Side-chain changes in an antibody Fv modelled against nitrogen regulatory protein P-II

A lysine near the end of a helix is the most distinctive residue of this site, offering a long hydrocarbon stem tipped with a positive charge. It belongs to the target, nitrogen regulatory protein P-II from Planctomycetota (possibly a single domain of it). Every binding outcome here rests on the scoring of interfaces in predicted structures, and nothing is measured.

Target sequence: MKLIIAILQPPKLEAVQQALQQIGVLRMTVSDAMGYARQRGQGELYRGSEYKSNLLRKIALEIAVNDDFVQSTIECLEKVARSSGEGAIGDGKVFVLPMDAVYQISDGRDGPGAV

Starting Fv sequence: VH: QVQLQESGPGLVAPSQSLSITCTVSGFSLTSSLVNWVRQPPGKGLEWLGMIFPRGSTAYNSALKSRLSISKDNSKSQVFLKMNSLHTDDTARYYCARLYEQQIGYWGQGTTVTVSS VL: DIVLTQSPASLSASVGETVTITCRASGNLNGLLAWYQQKQGKSPQLLVYYADKLLDGVPSRFSGSGSGTQYSLKINSLQPDDFGSYYCQHYAALNTFGGGTKLEIK

Predicted structure:
Amino acid sequence: MKLIIAILQPPKLEAVQQALQQIGVLRMTVSDAMGYARQRGQGELYRGSEYKSNLLRKIALEIAVNDDFVQSTIECLEKVARSSGEGAIGDGKVFVLPMDAVYQISDGRDGPGAV
Amino acid sequence: QVQLQESGPGLVAPSQSLSITCTVSGFSLTSSLVNWVRQPPGKGLEWLGMIFPRGSTAYNSALKSRLSISKDNSKSQVFLKMNSLHTDDTARYYCARLYEQQIGYWGQGTTVTVSS
Amino acid sequence: DIVLTQSPASLSASVGETVTITCRASGNLNGLLAWYQQKQGKSPQLLVYYADKLLDGVPSRFSGSGSGTQYSLKINSLQPDDFGSYYCQHYAALNTFGGGTKLEIK
């Protein structure tokens, strides 16, 4: 059992949801997020070119999967969330965390059956 | 130079299984996706599925229960298997790199006829 | 699955005419759409990627356009070699094709 956390650009959300559903990953939690990145070139407050926060709007997905879906979830995310075939800075990251336990609130199932 | 070439059985009986081999050259299966596409006589293109660089697969939802895609990276080969054939599975079958990361390349296709 | 609806299904035109083929998507593609030409008996060949970028060697009389859920392929001054079938394909999620447009000489 793994928890996958994917940080994506907002326009990619619909495409990622469709692609994940097609490979059998049917459930995820979606959150709005703000990502901080290294400052590059200047955006500016008007006049005075002070500095620009690179705080950018992102989407965070939380995807609980059993181990046999981990590779397919990652490969699907890598294909779909990438800007063009080359990729770009800010395309996102995928984190894979182990889960000790999962409990289904609606019916009391636990473990791999509750994923 | 990128090339893909399909090799299949030609004629197959209904209810049997179809197996097609795609042999690739000029690129690595560990860095590129390969897609399967079919075209029934006189009809449009139908995407069947793909195999990812690390070996994961994804399928057309309507056909998923009958399809299996696999590969052998060392032989530069991708395999399509389709079970429980019907006569409407008669088509030209292509392996292709569709446009996604690199310029699209198609094999010549192989015709499979499903008939008694 | 994202569905592509291509129209018209067939089109008759004369050499020298200008035609437009459309492709509508059931979800936002963000410009990740390609156009292919298929001549009878041949494999499909890429014409346009990223909705509006021509592959090297494609004549400039071809142009792609569109964004979001609506895309078009325009062919100015049709030549005899342009007759055949045209397909849109998205790569925004997994992959799918439009139903095709057969372009025939009038």

Numbering is sequential along each chain. Binder residues are marked heavy-chain or light-chain, and all others are the target's. At the start, the lysine, Lys79, lies among heavy-chain Leu33, Met50, Phe52 and Glu100 and light-chain Ala93 and Leu94. Heavy-chain CDR-H2 meets Gln71, Ser72, Glu75 and Glu78 on the same helix, while the light chain reaches a second helix at Gln18, Ala19 and Gln22. Each trial is compared with the parent sequence, meaning the best design up to that point.

Trial 1 makes the heavy-chain change L33N in CDR-H1, where the leucine rests against Lys79. For this variant, predicted binding deteriorates sharply, and the parent sequence stays. No reliable complex emerges, so the new contacts are unknown. The lysine may need nonpolar cover in these surroundings.

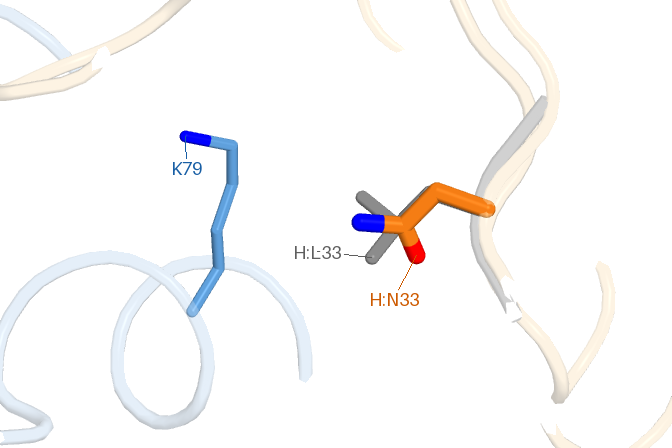
Heavy-chain L33N is overlaid on the parent's pose beside Lys79, with the old side chain gray, the new one orange and target residues blue. Dashes in these pictures mark polar contacts in a single prediction; the text follows the consensus of the predictions, so the two can differ.

Trial 2 combines heavy-chain A58V+L98D. Ala58 in CDR-H2 grazes Ile23, and Leu98 in CDR-H3 has no lasting target contact. The pair seems to help modelled binding, and both changes enter the parent sequence. Val58 still only grazes Ile23, while Asp98 comes just within reach of Lys79. A carboxylate near the lysine is plausibly favorable, but this trial cannot divide the credit.

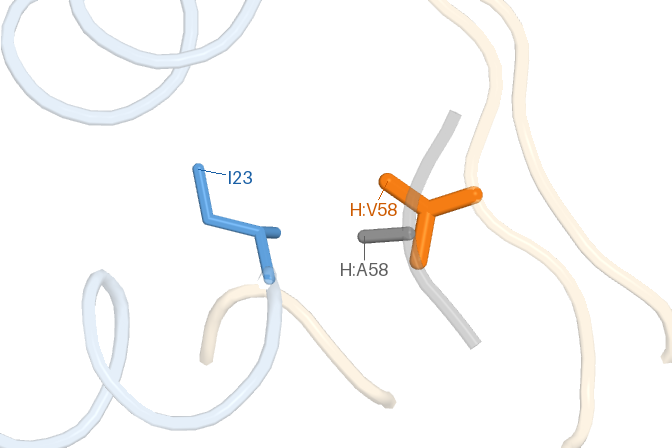
Heavy-chain A58V is shown with Ile23.

Trial 3 returns to heavy-chain L33N on the updated parent sequence, where Leu33 still leans on Lys79. The predicted outcome is a gain, and the change is kept. Asn33 makes only slight contact with the lysine. Since the same change fared badly before, its effect evidently depends on its surroundings: with heavy-chain Asp98 nearby, a polar neighbor may suit Lys79 better than leucine does.

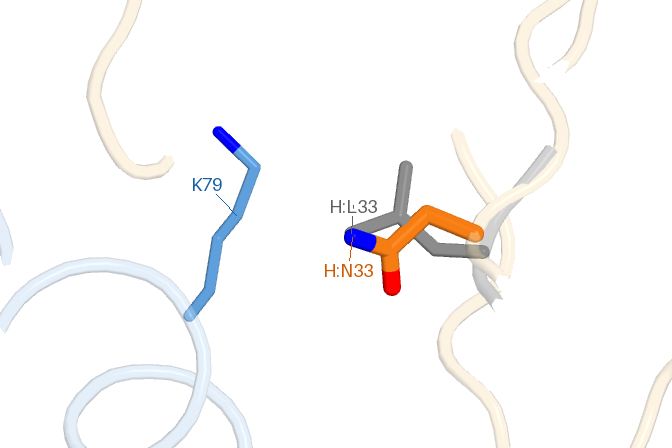
Heavy-chain L33N is shown with Lys79.

Trial 4 makes light-chain N95T in CDR-L3, where the asparagine brushes Lys79. The change appears inconsequential for predicted binding and is not kept. Thr95 has no persistent target contact, suggesting that the original touch contributes little.

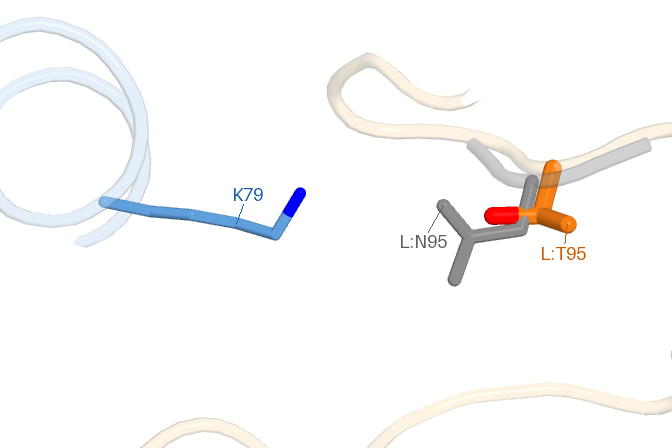
Light-chain N95T is shown with Lys79.

Trial 5 combines heavy-chain P53V+R54Y in CDR-H2. Pro53 skims Glu75. Arg54 lies against Gln71 and Glu75, hydrogen-bonds to both through its backbone, and forms a salt bridge with Glu78. Were the binder to take on both changes, the expected result would be a large loss of binding, so neither is kept. The variant cannot be placed reliably on the target. Removing a positive charge from an acidic patch could be responsible, as could altering the loop's shape.

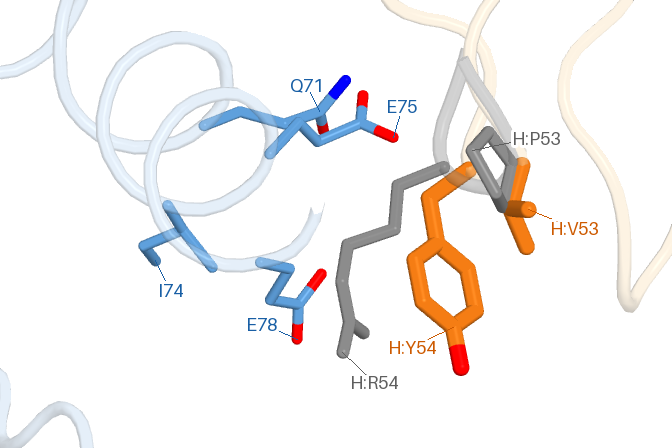
Heavy-chain P53V+R54Y is overlaid on the parent's pose near Gln71, Ile74, Glu75 and Glu78.

Trial 6 makes heavy-chain Q102G at a CDR-H3 position with no regular target contact. For this variant, predicted binding improves, and Gly102 joins the parent sequence. The glycine makes no regular contact either, so contacts do not explain the gain. Added backbone freedom might help the loop settle.

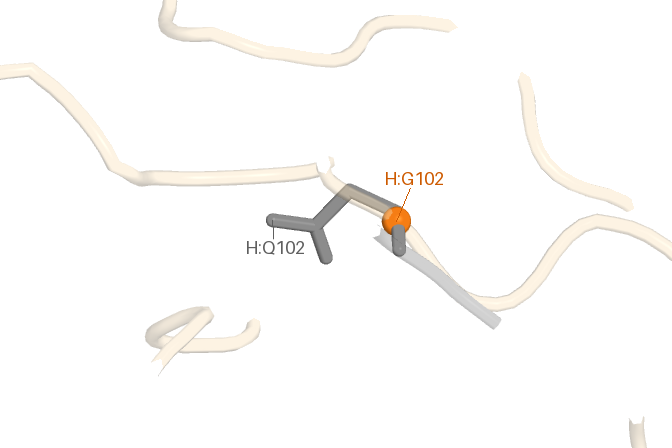
Heavy-chain Q102G is shown, with no target residue close enough to draw.

Trial 7 makes heavy-chain F52Y in CDR-H2, where the phenyl ring lies across Glu75, Cys76 and Lys79. The change seems to hurt modelled binding and is dropped. Tyr52 retains Glu75 and Lys79 but leaves Cys76. Heavy-chain Gly55 loses its backbone hydrogen bond to Glu75, while light-chain Ala93 gains contact with Gln22. The added hydroxyl may be hard to accommodate against the helix.

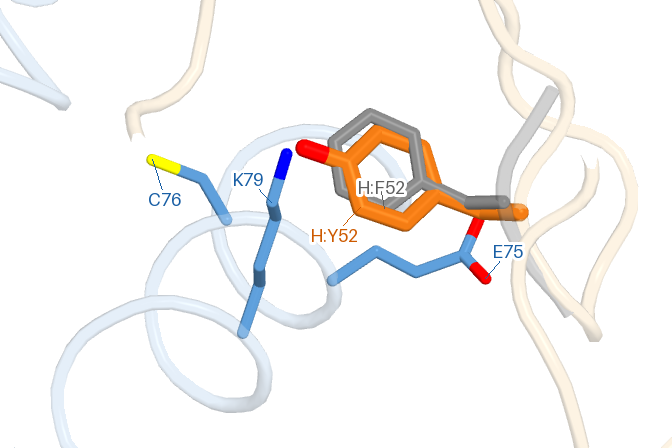
Heavy-chain F52Y is shown with Glu75, Cys76 and Lys79.

Trial 8 makes heavy-chain S56R. This CDR-H2 serine hydrogen-bonds to Gln71 and Glu75 and sits against Ser72. The computed outcome is a large loss of binding, and the parent sequence stands. Arg56 touches Gln71 and Glu75 without those hydrogen bonds, and the heavy-chain contacts from Phe52 to Cys76 and Gly55 to Glu75 disappear. Despite the nearby acid, arginine is probably too long for a place where serine bonds at close range.

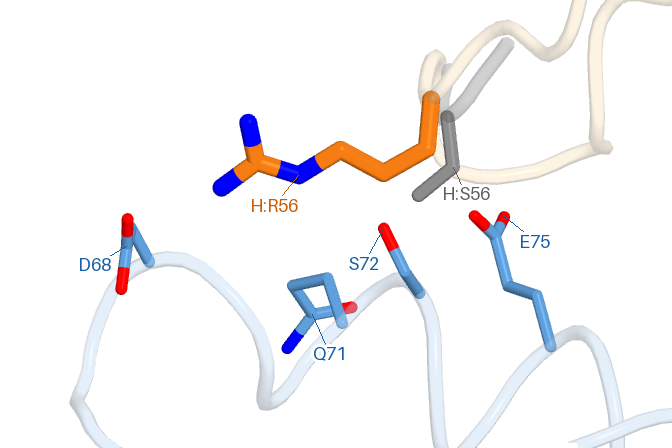
Heavy-chain S56R is shown with Asp68, Gln71, Ser72 and Glu75.

Trial 9 combines light-chain Y91V+N95S in CDR-L3, where Tyr91 presses against Lys79 and Asn95 brushes it. The pair appears inconsequential for predicted binding and is set aside. Val91 scarcely reaches the lysine, Ser95 loses touch, and light-chain Ala92 gives up its backbone hydrogen bond to Lys79. A new bond from heavy-chain Gln101 to the Lys79 backbone may compensate.

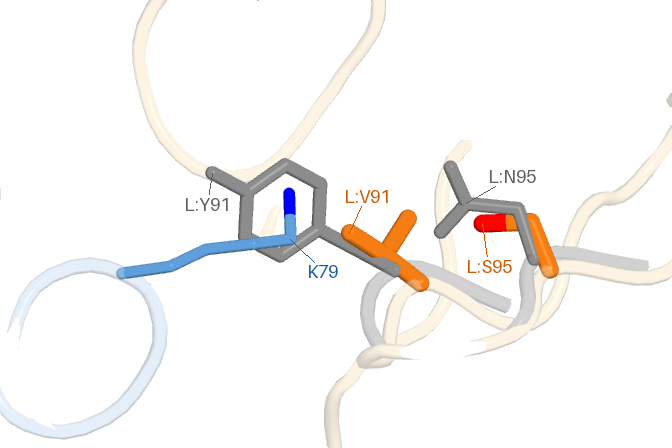
Light-chain Y91V+N95S is shown with Lys79.

Trial 10 combines heavy-chain V58I + light-chain L94F. Val58 grazes Ile23, while Leu94 in CDR-L3 rests on Gln22 and bonds to it through the backbone. Were the binder to take on both, predicted binding would be about the same, and neither is kept. Ile58 meets Ile23 more fully, and Phe94 preserves the Gln22 contacts. Light-chain Ala93 gains contact with Gln22, and light-chain Asn95 hydrogen-bonds to Lys79. However, heavy-chain Gly55 loses its bond to Glu75, and heavy-chain Asp98 loses the salt bridge it makes with Lys79 in the parent sequence. These gains and losses may cancel.

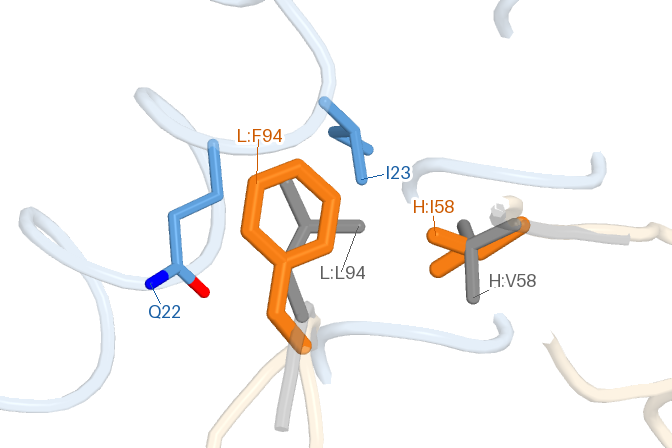
Heavy-chain V58I and light-chain L94F are shown with Gln22 and Ile23.

Trial 11 makes heavy-chain P53D, replacing the proline that skims Glu75. For this variant, predicted binding remains essentially unchanged, and the proline stays. Asp53 puts a negative charge near Glu75 and Glu78, and heavy-chain Phe52 leaves Cys76, while heavy-chain Gln101 bonds to the Arg82 backbone. The repulsion may be weak or offset, and proline itself seems dispensable.

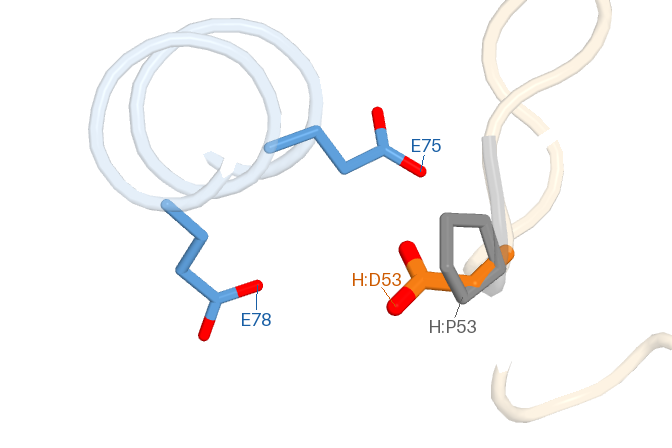
Heavy-chain P53D is shown with Glu75 and Glu78.

Trial 12 makes heavy-chain R54Y alone, replacing the arginine that contacts Gln71 and Glu75 and pairs with Glu78. The change seems to hurt modelled binding severely and is dropped. Tyr54 preserves the Gln71 and Glu75 contacts, but the salt bridge is gone, the binder shifts on the target, and heavy-chain Gly55 loses its bond to Glu75. Charge pairing probably helps hold this loop in place, and its removal could account for trial 5 as well.

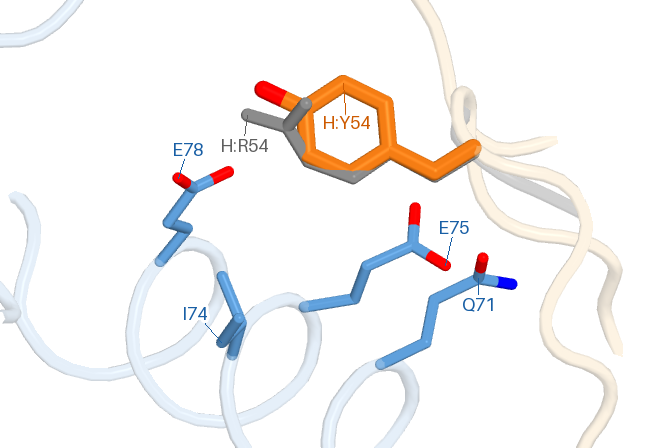
Heavy-chain R54Y is shown with Gln71, Ile74, Glu75 and Glu78.

Trial 13 combines heavy-chain Q101S + light-chain A93H. Gln101 in CDR-H3 lightly touches Arg82, Ser83 and Ser84. Ala93 in CDR-L3 sits against Ala19 and bonds to Gln22 through its backbone. The predicted outcome is a large loss of binding, and neither change is kept. No dependable binding arrangement is found. Histidine may be too bulky for the space beside Ala19, although the serine could also contribute.

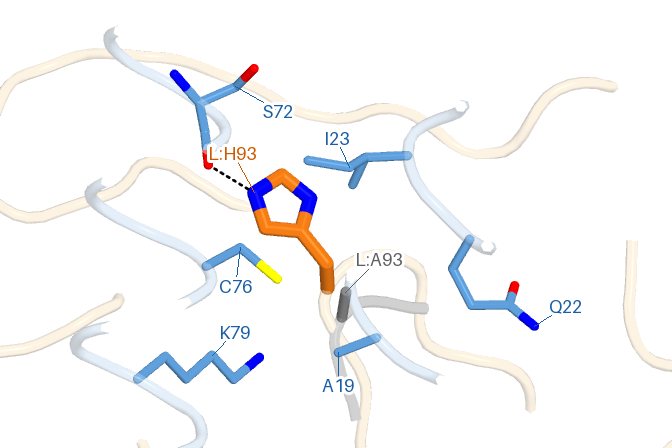
Light-chain A93H is shown with Ala19, Gln22, Ile23, Ser72, Cys76 and Lys79.

Trial 14 makes light-chain N30V in CDR-L1, where the asparagine lies against Glu14 and Ala15. The change appears inconsequential for predicted binding and is not adopted. Val30 keeps both contacts, suggesting that size matters more than polarity here. Heavy-chain Phe52 again leaves Cys76, so that contact alone seems to count for little.

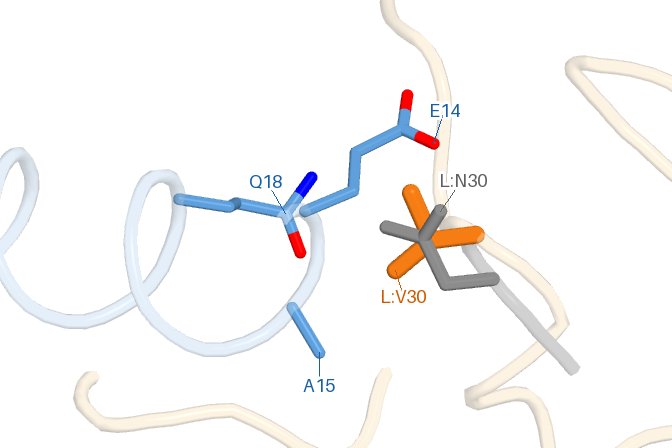
Light-chain N30V is shown with Glu14, Ala15 and Gln18.

Trial 15 makes heavy-chain D98S, replacing the aspartate that forms a salt bridge with Lys79. Were the binder to take on this change, the expected result would be a large loss of binding, so Asp98 stays. Ser98 makes no lasting target contact. Light-chain Tyr91 also parts from Lys79, light-chain Asn30 from Ala15, and heavy-chain Phe52 from Cys76. The carboxylate probably helps position the lysine among its neighbors. Trial 10 tolerates losing the bridge, but there the charge remains and the lysine gains another partner.

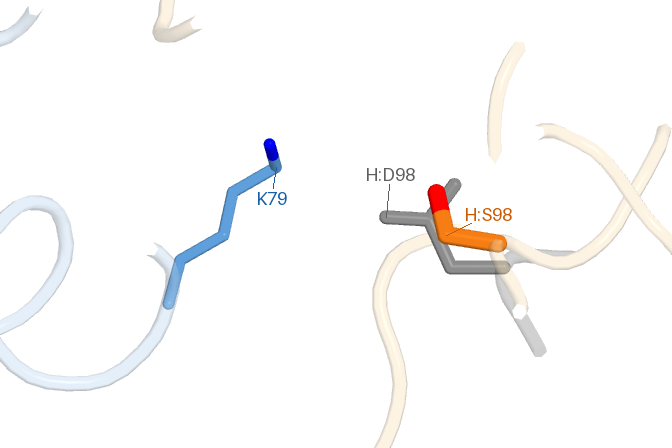
Heavy-chain D98S is shown with Lys79.

Trial 16 makes light-chain N28S in CDR-L1, where the side chain hydrogen-bonds to Glu14 and the backbone to Gln18. For this variant, predicted binding holds about level, and the parent sequence stands. Ser28 retains only the backbone bond, while heavy-chain Gln101 gains one to the Ser83 backbone. The Glu14 bond is probably minor or easily replaced.

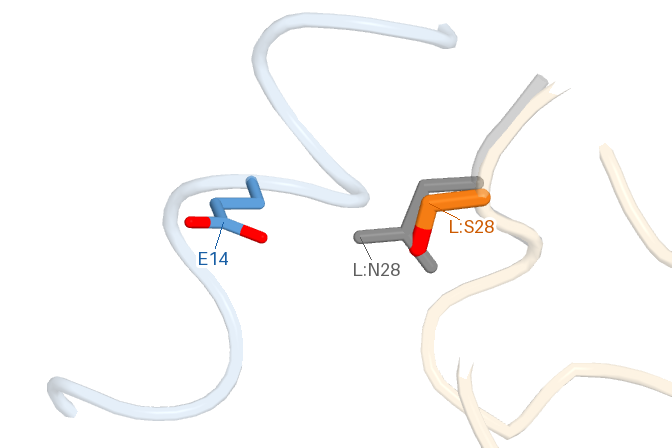
Light-chain N28S is shown with Glu14.

Trial 17 combines heavy-chain F52M+P53S. Phe52 spans Glu75, Cys76 and Lys79, and Pro53 skims Glu75. The pair seems not to matter for modelled binding and is not kept. Met52 contacts only Glu75, but Ser53 adds a backbone hydrogen bond to it. Heavy-chain Ser56 also settles against Glu75, and heavy-chain Gln101 bonds to Ser84 and the Arg82 backbone. A flexible nonpolar side chain may fit where tyrosine does not, with the new bonds making up for the ring.

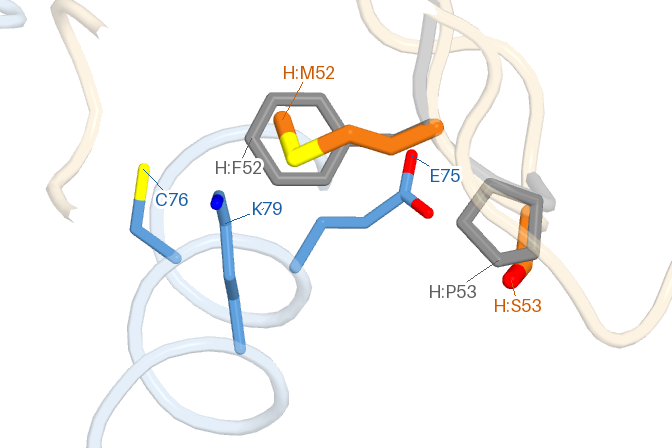
Heavy-chain F52M+P53S is shown with Glu75, Cys76 and Lys79.

The best design overall is that of trial 6, carrying heavy-chain L33N+A58V+L98D+Q102G with the light chain unchanged. It is predicted to bind far better than the starting Fv, and its interface is modelled with confidence.

Final Fv sequence: VH: QVQLQESGPGLVAPSQSLSITCTVSGFSLTSSNVNWVRQPPGKGLEWLGMIFPRGSTVYNSALKSRLSISKDNSKSQVFLKMNSLHTDDTARYYCARDYEQGIGYWGQGTTVTVSS VL: DIVLTQSPASLSASVGETVTITCRASGNLNGLLAWYQQKQGKSPQLLVYYADKLLDGVPSRFSGSGSGTQYSLKINSLQPDDFGSYYCQHYAALNTFGGGTKLEIK

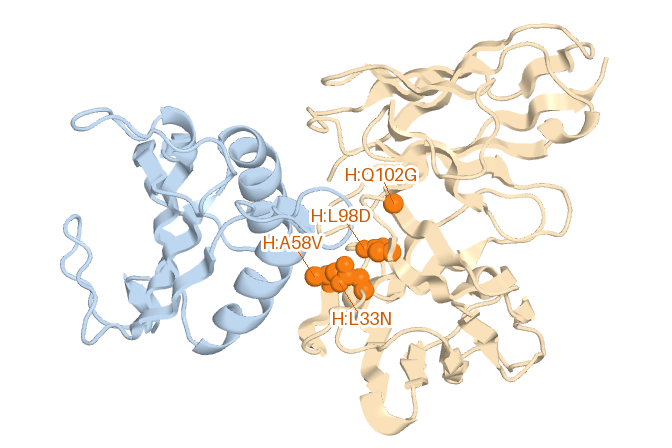
The whole final complex is shown with the target pale blue, the binder pale orange and side chains that differ from the start as orange spheres.

The predictions favor a binder that surrounds Lys79, with an aspartate at heavy-chain 98 for its charge and heavy-chain Met50 and Phe52 alongside it. Asparagine at heavy-chain 33 is favored only once Val58 and Asp98 are present. Glycine at heavy-chain 102 also helps, for reasons the contacts leave open. Along the rest of that helix, the models favor arginine at heavy-chain 54 to pair with Glu78 and a small hydrogen-bonding serine at 56 for Gln71 and Glu75. On the second helix, light-chain Ala93 and Leu94 supply backbone bonds to Gln22, and position 93 is probably best kept small.

Light-chain 28, 30 and 95 and heavy-chain 53 tolerate some variation without predicted gain. The changes to avoid, on these predictions, are removing the charge at heavy-chain 54 or 98, putting a long side chain at heavy-chain 56, and adding a hydroxyl to the ring at heavy-chain 52.